Q: The target is a bacterial peptidyl-prolyl cis-trans isomerase: MTIDAGKQYTATIETEKGNMVVELFAKDVPKTVNNFVFLAREGFYDGSTFHRVIPGFMAQGGDPTGTGMGNAGYRFDDEFTEHKHEAGTLSMANSGPNTNSAQFFITFTPQHGLDNKHSVFGQLIEGMDVLESLTPRDPSKNPQFTGDKILRVTIEEK

The starting nanobody, numbered sequentially along its chain, is: QVQLVESGGALVQPGGSLRLSCAASGFTSNFIWARWYRQAPGKEREWVAGINYGNGFTSYEDSVKGRFTISRDDARNTVYLQMNSLKPEDTAVYYCAKAMILSPGGAKKYWGQGTQVTVSS

Folding the sequences together gives this model.
């Protein structure tokens, strides 16, 4: 555990389209927040993309390869709490129960069908306009362009 | 065990060029990044440049942008730092580092012994 769950954490996701600032729920979702903060501070997300952006649903990123198959080389358990998938919710992508690694998504709209299936760990507090500006990209349609780039993710601890 | 060895440091005149190499023995495919650091006498070690293995993304400290280029040769397990337009303030011992992730929240970093770069008339 590299975070102090009693402190406040925010992340700035710097993209080619501008910055998004998210509040991280370190007290309520400490394992998942710790993983995200760890990967961000190691520069794991630098140069990655929003490889799957489905309008009206969510924008997914955190895969350094951009293929949807990339991970951090480990899996960890789900962390379900009372936090629900609202608009602008930061949550973990997965491939079934207890398969969290590096990939995350931010919802455009409420997605309560995902509640208790994906670990919610933060909320967008600035940059909804940036989120909405991300280029739509559906990997199932074999797009011939890369997703919008995440330049870096910086962490502020208070 | 993984061992990193830097080479290519030398004495050069201002405006000159050098290419540093960082060769890894005990190769592993689990590295997530390689980075160059430098330490001038009496100063703290500072980050200079980095490359991410997952996507090839490169990044540079502001004072070296446009002058230094990090690259890799996977066949030789080697990372390079091409340094052009060298200045006296670039004088330092240059260290390469590589990291791998072992567990959630756990990274292991490997360091070389360093190579001396001196930029002087």
């Amino acid at each position: 555990m590299t975070i102090d769950a009693g402190k406040q954490y925010t992340a700035t996701i710097e993209t080619e389209k501008g910055n998004m600032v998210v509040e991280l729920f370190a007290k309520d979702v400490p394992k998942t927040v710790n993983n995200f903060v760890f990967l961000a501070r190691e520069g794991f997300y630098d140069g990655s993309t929003f490889h799957r952006v489905i309008p009206g649903f969510m924008a997914q990123g955190g895969d350094p390869t951009g293929t949807g198959m990339g991970n951090a080389g480990y899996r960890f358990d789900d962390e379900f709490t009372e936090h629900k998938h609202e608009a602008g919710t930061l949550s973990m992508a997965n491939s079934g129960p207890n398969t969290n690694s590096a990939q995350f998504f931010i919802t455009f709209t409420p997605q309560h069908g995902l509640d208790n299936k994906h670990s919610v760990f933060g909320q967008l507090i600035e940059g909804m306009d940036v989120l909405e500006s991300l280029t739509p990209r559906d990997p199932s349609k074999n797009p011939q362009f890369t997703g919008d780039k995440i330049l870096r993710v910086t962490i502020e601890e208070k | 065990q993984v061992q990193l060895v830097e080479s290519g440091g030398a004495l050069v005149q201002p405006g000159g060029s050098l290419r540093l190499s960082c060769a890894a023995s005990g190769f592993t495919s689990n590295f997530i990044w390689a980075r160059w650091y430098r330490q001038a006498p009496g100063k703290e070690r500072e980050w200079v440049a980095g490359i991410n293995y997952g996507n090839g993304f490169t990044s540079y400290e502001d004072s070296v942008k446009g002058r230094f280029t990090i690259s890799r040769d996977d066949a030789r397990n080697t990372v390079y730092l091409q340094m052009n337009s060298l200045k006296p303030e670039d004088t330092a011992v240059y260290y390469c580092a590589k990291a791998m992730i072992l567990s959630p929240g756990g990274a292991k970093k490997y360091w070389g012994q360093g190579t001396q770069v001196t930029v002087s008339s």

Every structure and binding outcome here is computed rather than measured.

In the binder's CDR3, P104 rests against target Y74. Is the P104→E variant predicted to be a weaker or stronger partner?

A: Weaker, it appears, so proline stays. No reliable pose emerges, leaving no contacts to explain why.

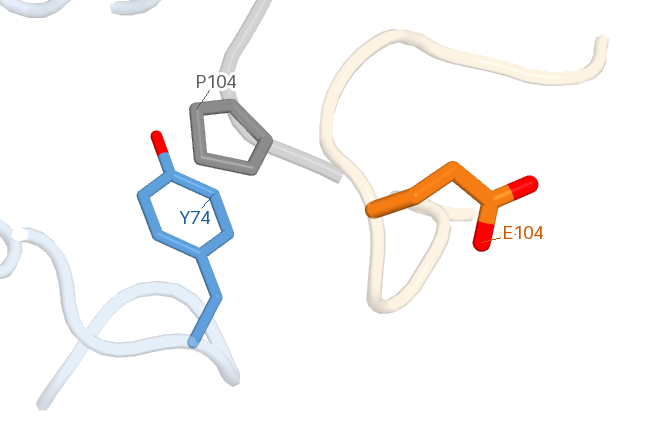
P104→E overlaid on the earlier pose, with the old side chain gray, the new one orange and target Y74 blue. Here and below, any dashes link polar atoms that lie close in one sampled model; the discussion ignores those that don't recur across predictions.

Q: N52 in CDR2 hydrogen-bonds to the backbone of target G43 and D46. Is N52→I an upgrade for binding?

A: No, it's a predicted downgrade. Isoleucine lies against D46, but its side chain cannot form those hydrogen bonds, which probably explains the loss.

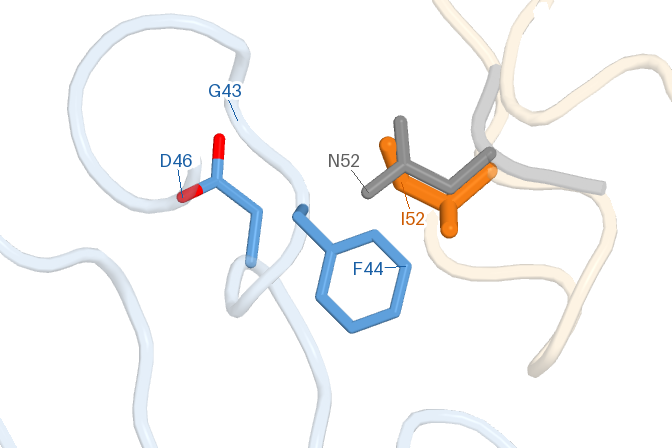
N52→I beside target G43, F44 and D46.

Q: Assume N52→D, F57→Y and S103→G come together. Besides N52's bonds, binder F57 contacts target D46, G47 and K149, while S103 grazes target F38 and Y74. Is binding predicted to drop?

A: Yes, sharply, and the design has no dependable pose. Aspartate may be poorly suited to facing backbone carbonyls, but no single mutation can be blamed.

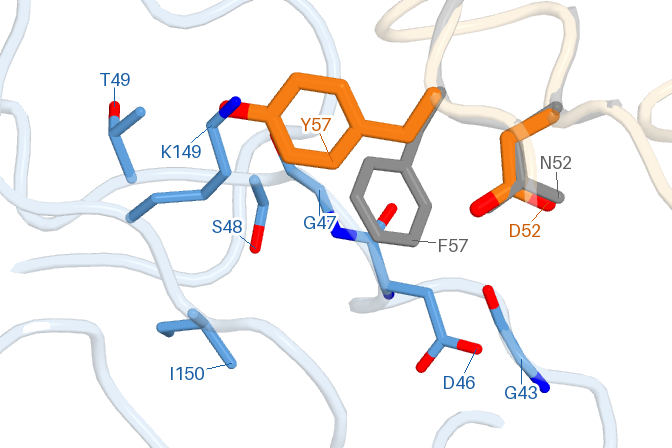
N52→D and F57→Y overlaid on the earlier pose, near target G43, D46, G47 and K149.

Q: G106 in CDR3 brushes target F38. Does G106→E make a weaker or stronger partner?

A: Stronger, the prediction says, and this becomes the working design. Glutamate still only brushes F38, while binder F57 gains contact with target L151. The effect may be indirect, perhaps through loop shape.

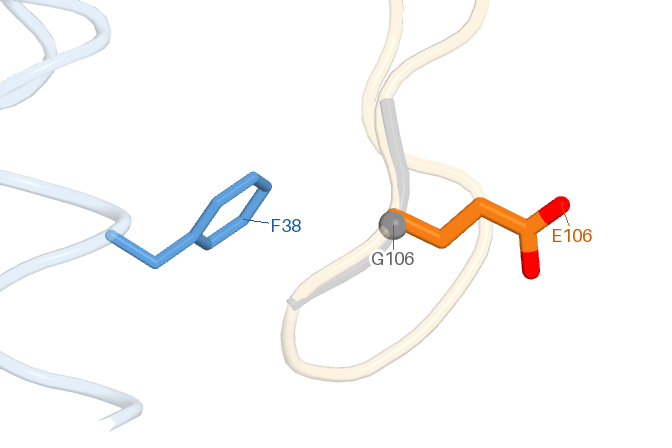
G106→E beside target F38.

Q: With E106 in place, binder P104 still meets target Y74. Is P104→E an upgrade here?

A: Yes, it's a predicted upgrade, and it is kept. E104 lies against both Y74 and F76 of the target, and that wider contact may help. The same mutation hurt alongside G106, so its effect depends on the surrounding loop.

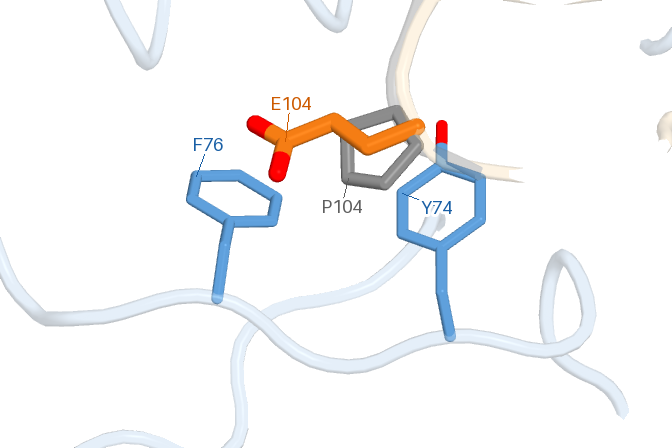
P104→E beside target Y74 and F76.

Q: Suppose S103→L is introduced, where the binder's serine skims target F38 and Y74. Is binding predicted to drop?

A: Yes, it is. Leucine makes the same marginal contacts, so they don't explain the decline.

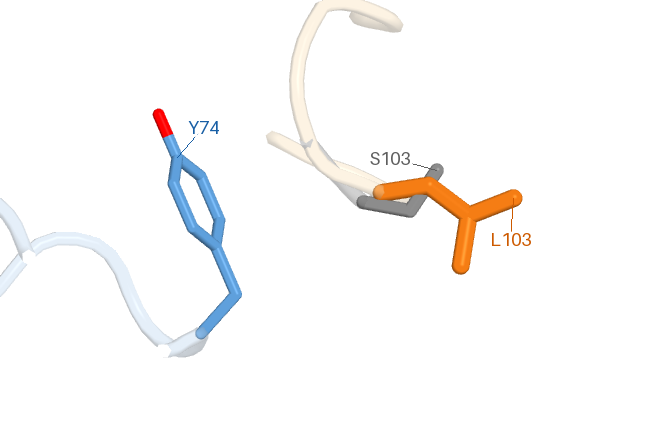
S103→L beside target Y74.

Q: Binder E106 grazes target F38, and A107 sits against target F38 and E42. Do E106→Y and A107→T make a weaker or stronger partner?

A: Apparently neither: predicted binding is similar, and the pair is set aside. Y106 hardly reaches F38. T107 hydrogen-bonds to E42 but loses the packing against F38, and binder R35 regains a bond to E42's backbone seen in the starting design. Gains and losses may cancel.

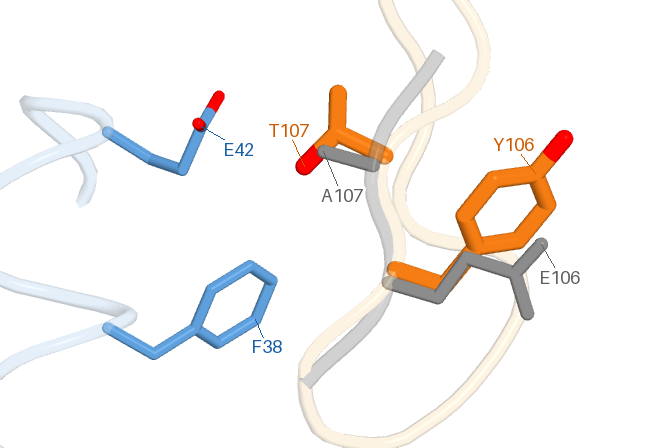
E106→Y and A107→T beside target F38 and E42.

Q: Binder E104 contacts target Y74 and F76, with E106 at the edge of target F38. Is E104→D plus E106→Q an upgrade?

A: No, it's a large predicted downgrade, with no trustworthy pose. Shortening one side chain or neutralizing the other could be responsible, but this design cannot separate the two.

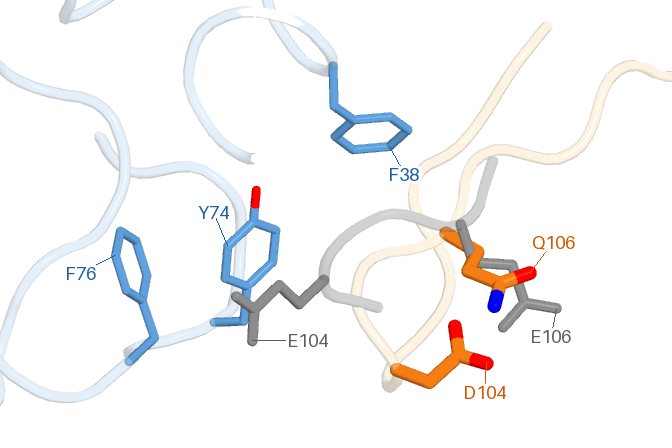
E104→D and E106→Q overlaid on the earlier pose, near target F38, Y74 and F76.

Q: Assume S103→A replaces the serine lightly touching target F38 and Y74. Is binding predicted to drop?

A: No, it's predicted to stay about level, and the working design is unchanged. Alanine touches both just as lightly, suggesting that the hydroxyl contributes little.

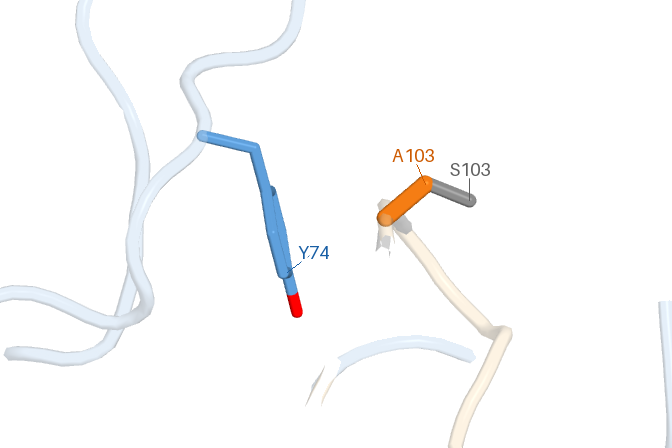
S103→A beside target Y74.

Q: E106→P replaces the binder glutamate grazing target F38. Is that variant a weaker or stronger partner?

A: Much weaker, by prediction, and it cannot be placed reliably. Proline restricts the backbone and removes an amide hydrogen, which may disrupt the shape of CDR3.

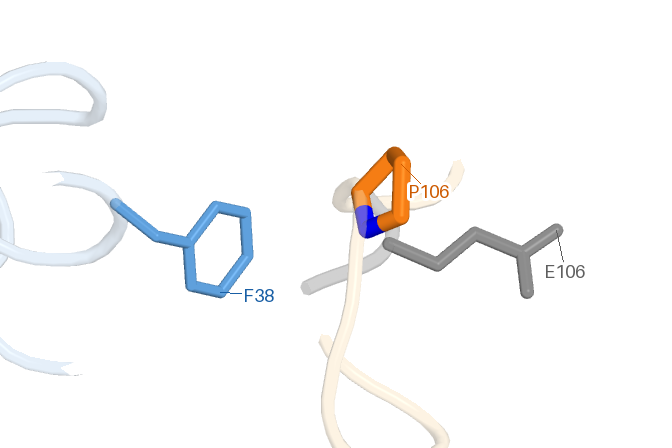
E106→P beside target F38.

Q: Is E104→I, at the binder position resting on target Y74 and F76, an upgrade?

A: No, it's a sideways move in predicted binding, so glutamate stays. Isoleucine keeps both contacts and adds target N35. Packing against the rings may matter more here than charge.

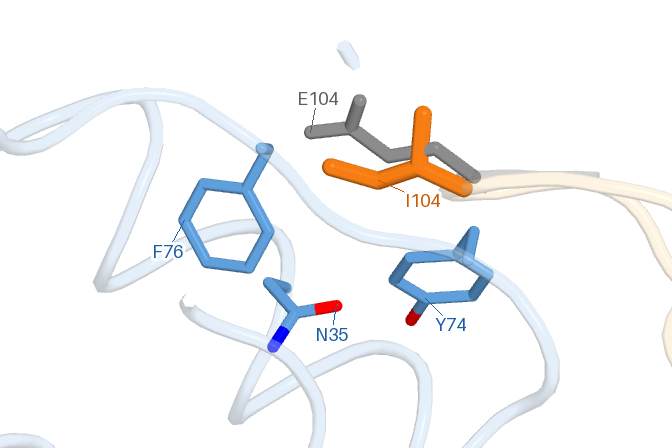
E104→I beside target N35, Y74 and F76.

Q: Suppose A107→W replaces the alanine lying against target F38 and E42. Is binding predicted to drop?

A: Yes, steeply. No convincing pose is found, plausibly because tryptophan cannot fit where a methyl group sits.

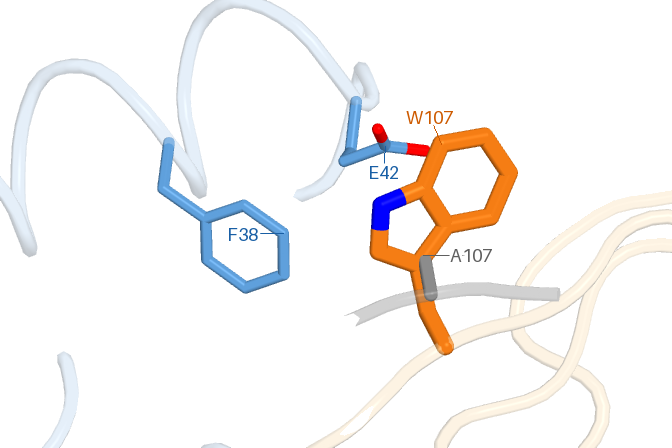
A107→W overlaid on the earlier pose, near target F38 and E42.

Q: G54 in CDR2 just reaches target P64 and T65, while L102 in CDR3 has no stable target contact. Do G54→L and L102→I make a weaker or stronger partner?

A: Stronger, as modelled, and both join the working design. L54 nestles against target F44 and P64, while I102 stays uninvolved. Binder W33 and R35 gain hydrogen bonds to target E42, and N52 gains one to F44's backbone, though binder I32 loses its contact with F44. Covering that hydrophobic patch is a plausible cause, but neither mutation is tested alone.

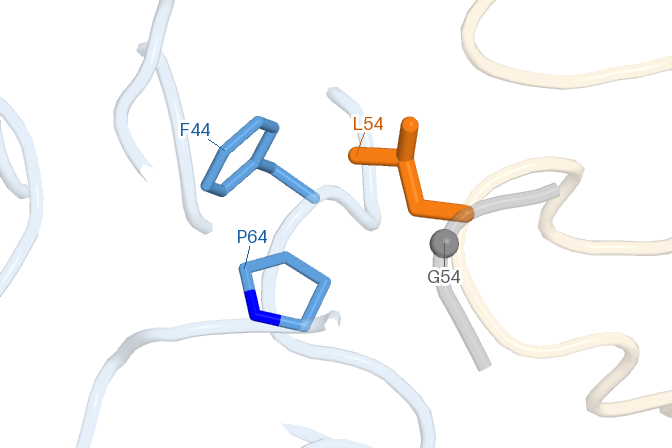
G54→L beside target F44 and P64.

Q: W33 in CDR1 hydrogen-bonds to target E42's backbone and side chain. Binder Y53 has no lasting contact, and S103 skims target F38 and Y74. Are W33→H, Y53→L and S103→A together an upgrade?

A: Yes, a predicted upgrade, and all three carry forward. H33 keeps both bonds and also presses against E42, while L53 and A103 add no contacts. Binder N52 loses its bond to target G43, and K109 its salt bridge to E42. Histidine's fit may be the benefit, since S103→A alone changed little earlier, but its share is not isolated.

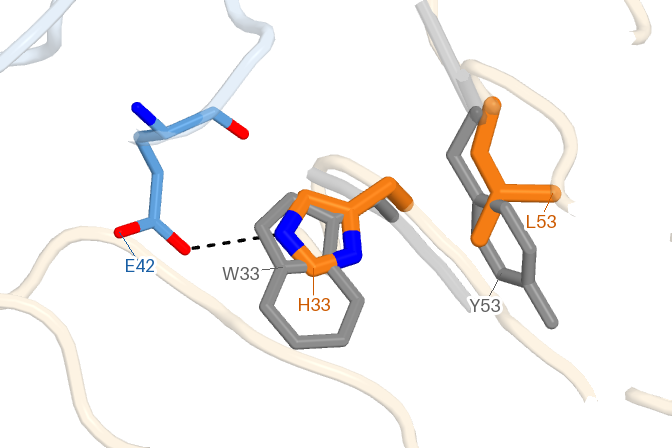
W33→H and Y53→L with target E42.

Q: Assume M100→R is introduced, at a CDR3 position without consistent target contact. Is binding predicted to drop?

A: No, it's predicted to hold roughly level, and methionine stays. Arginine finds no steady partner either, which is probably why.

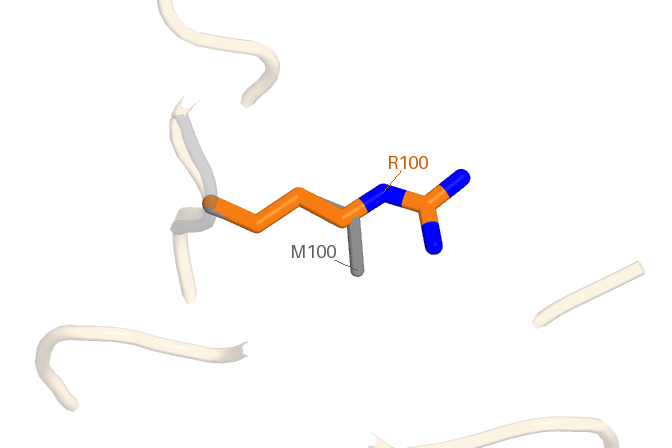
M100→R, with no target residue close enough to be drawn.

Q: Which design comes out best overall?

A: The one carrying W33→H, Y53→L, G54→L, L102→I, S103→A, P104→E and G106→E. It is predicted to bind far better than the start, with a confidently modelled interface.

Its sequence is: QVQLVESGGALVQPGGSLRLSCAASGFTSNFIHARWYRQAPGKEREWVAGINLLNGFTSYEDSVKGRFTISRDDARNTVYLQMNSLKPEDTAVYYCAKAMIIAEGEAKKYWGQGTQVTVSS

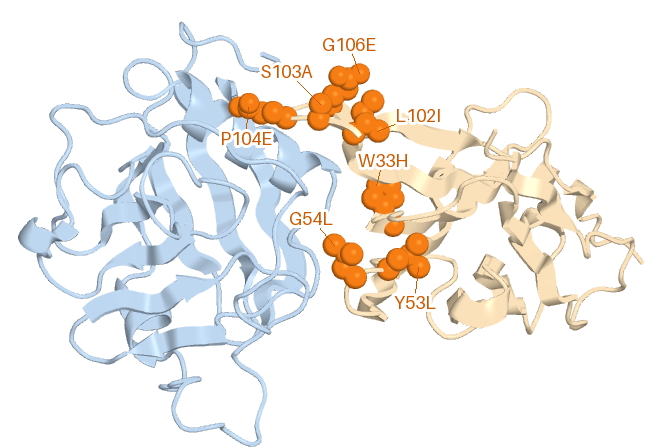
The whole final complex, with the target pale blue, the binder pale orange and side chains that differ from the start as orange spheres.

Q: What does this target want from a binder?

A: The predictions favor hydrogen-bond donors around target E42, supplied by binder H33 and R35. In CDR2, they favor asparagines that bond to the target's backbone: N52 to F44 and D46, and N55 to D46, G47 and P64. Hydrophobic side chains flank these, with L54 on target F44 and P64, and F57 across target D46, G47, K149 and L151.

In CDR3, the favored design covers the target's aromatic residues, with I101 against F38, F44 and Y74, and a small A107 beside F38. Glutamate is favored at binder position 106, and with it present, either glutamate or isoleucine at 104 suits target Y74 and F76.

The predictions argue against isoleucine at binder position 52, leucine at 103, and especially proline at 106 or tryptophan at 107. The combinations containing aspartate at 52 or 104 also fare very poorly, and glutamate at 104 is disfavored while 106 remains glycine.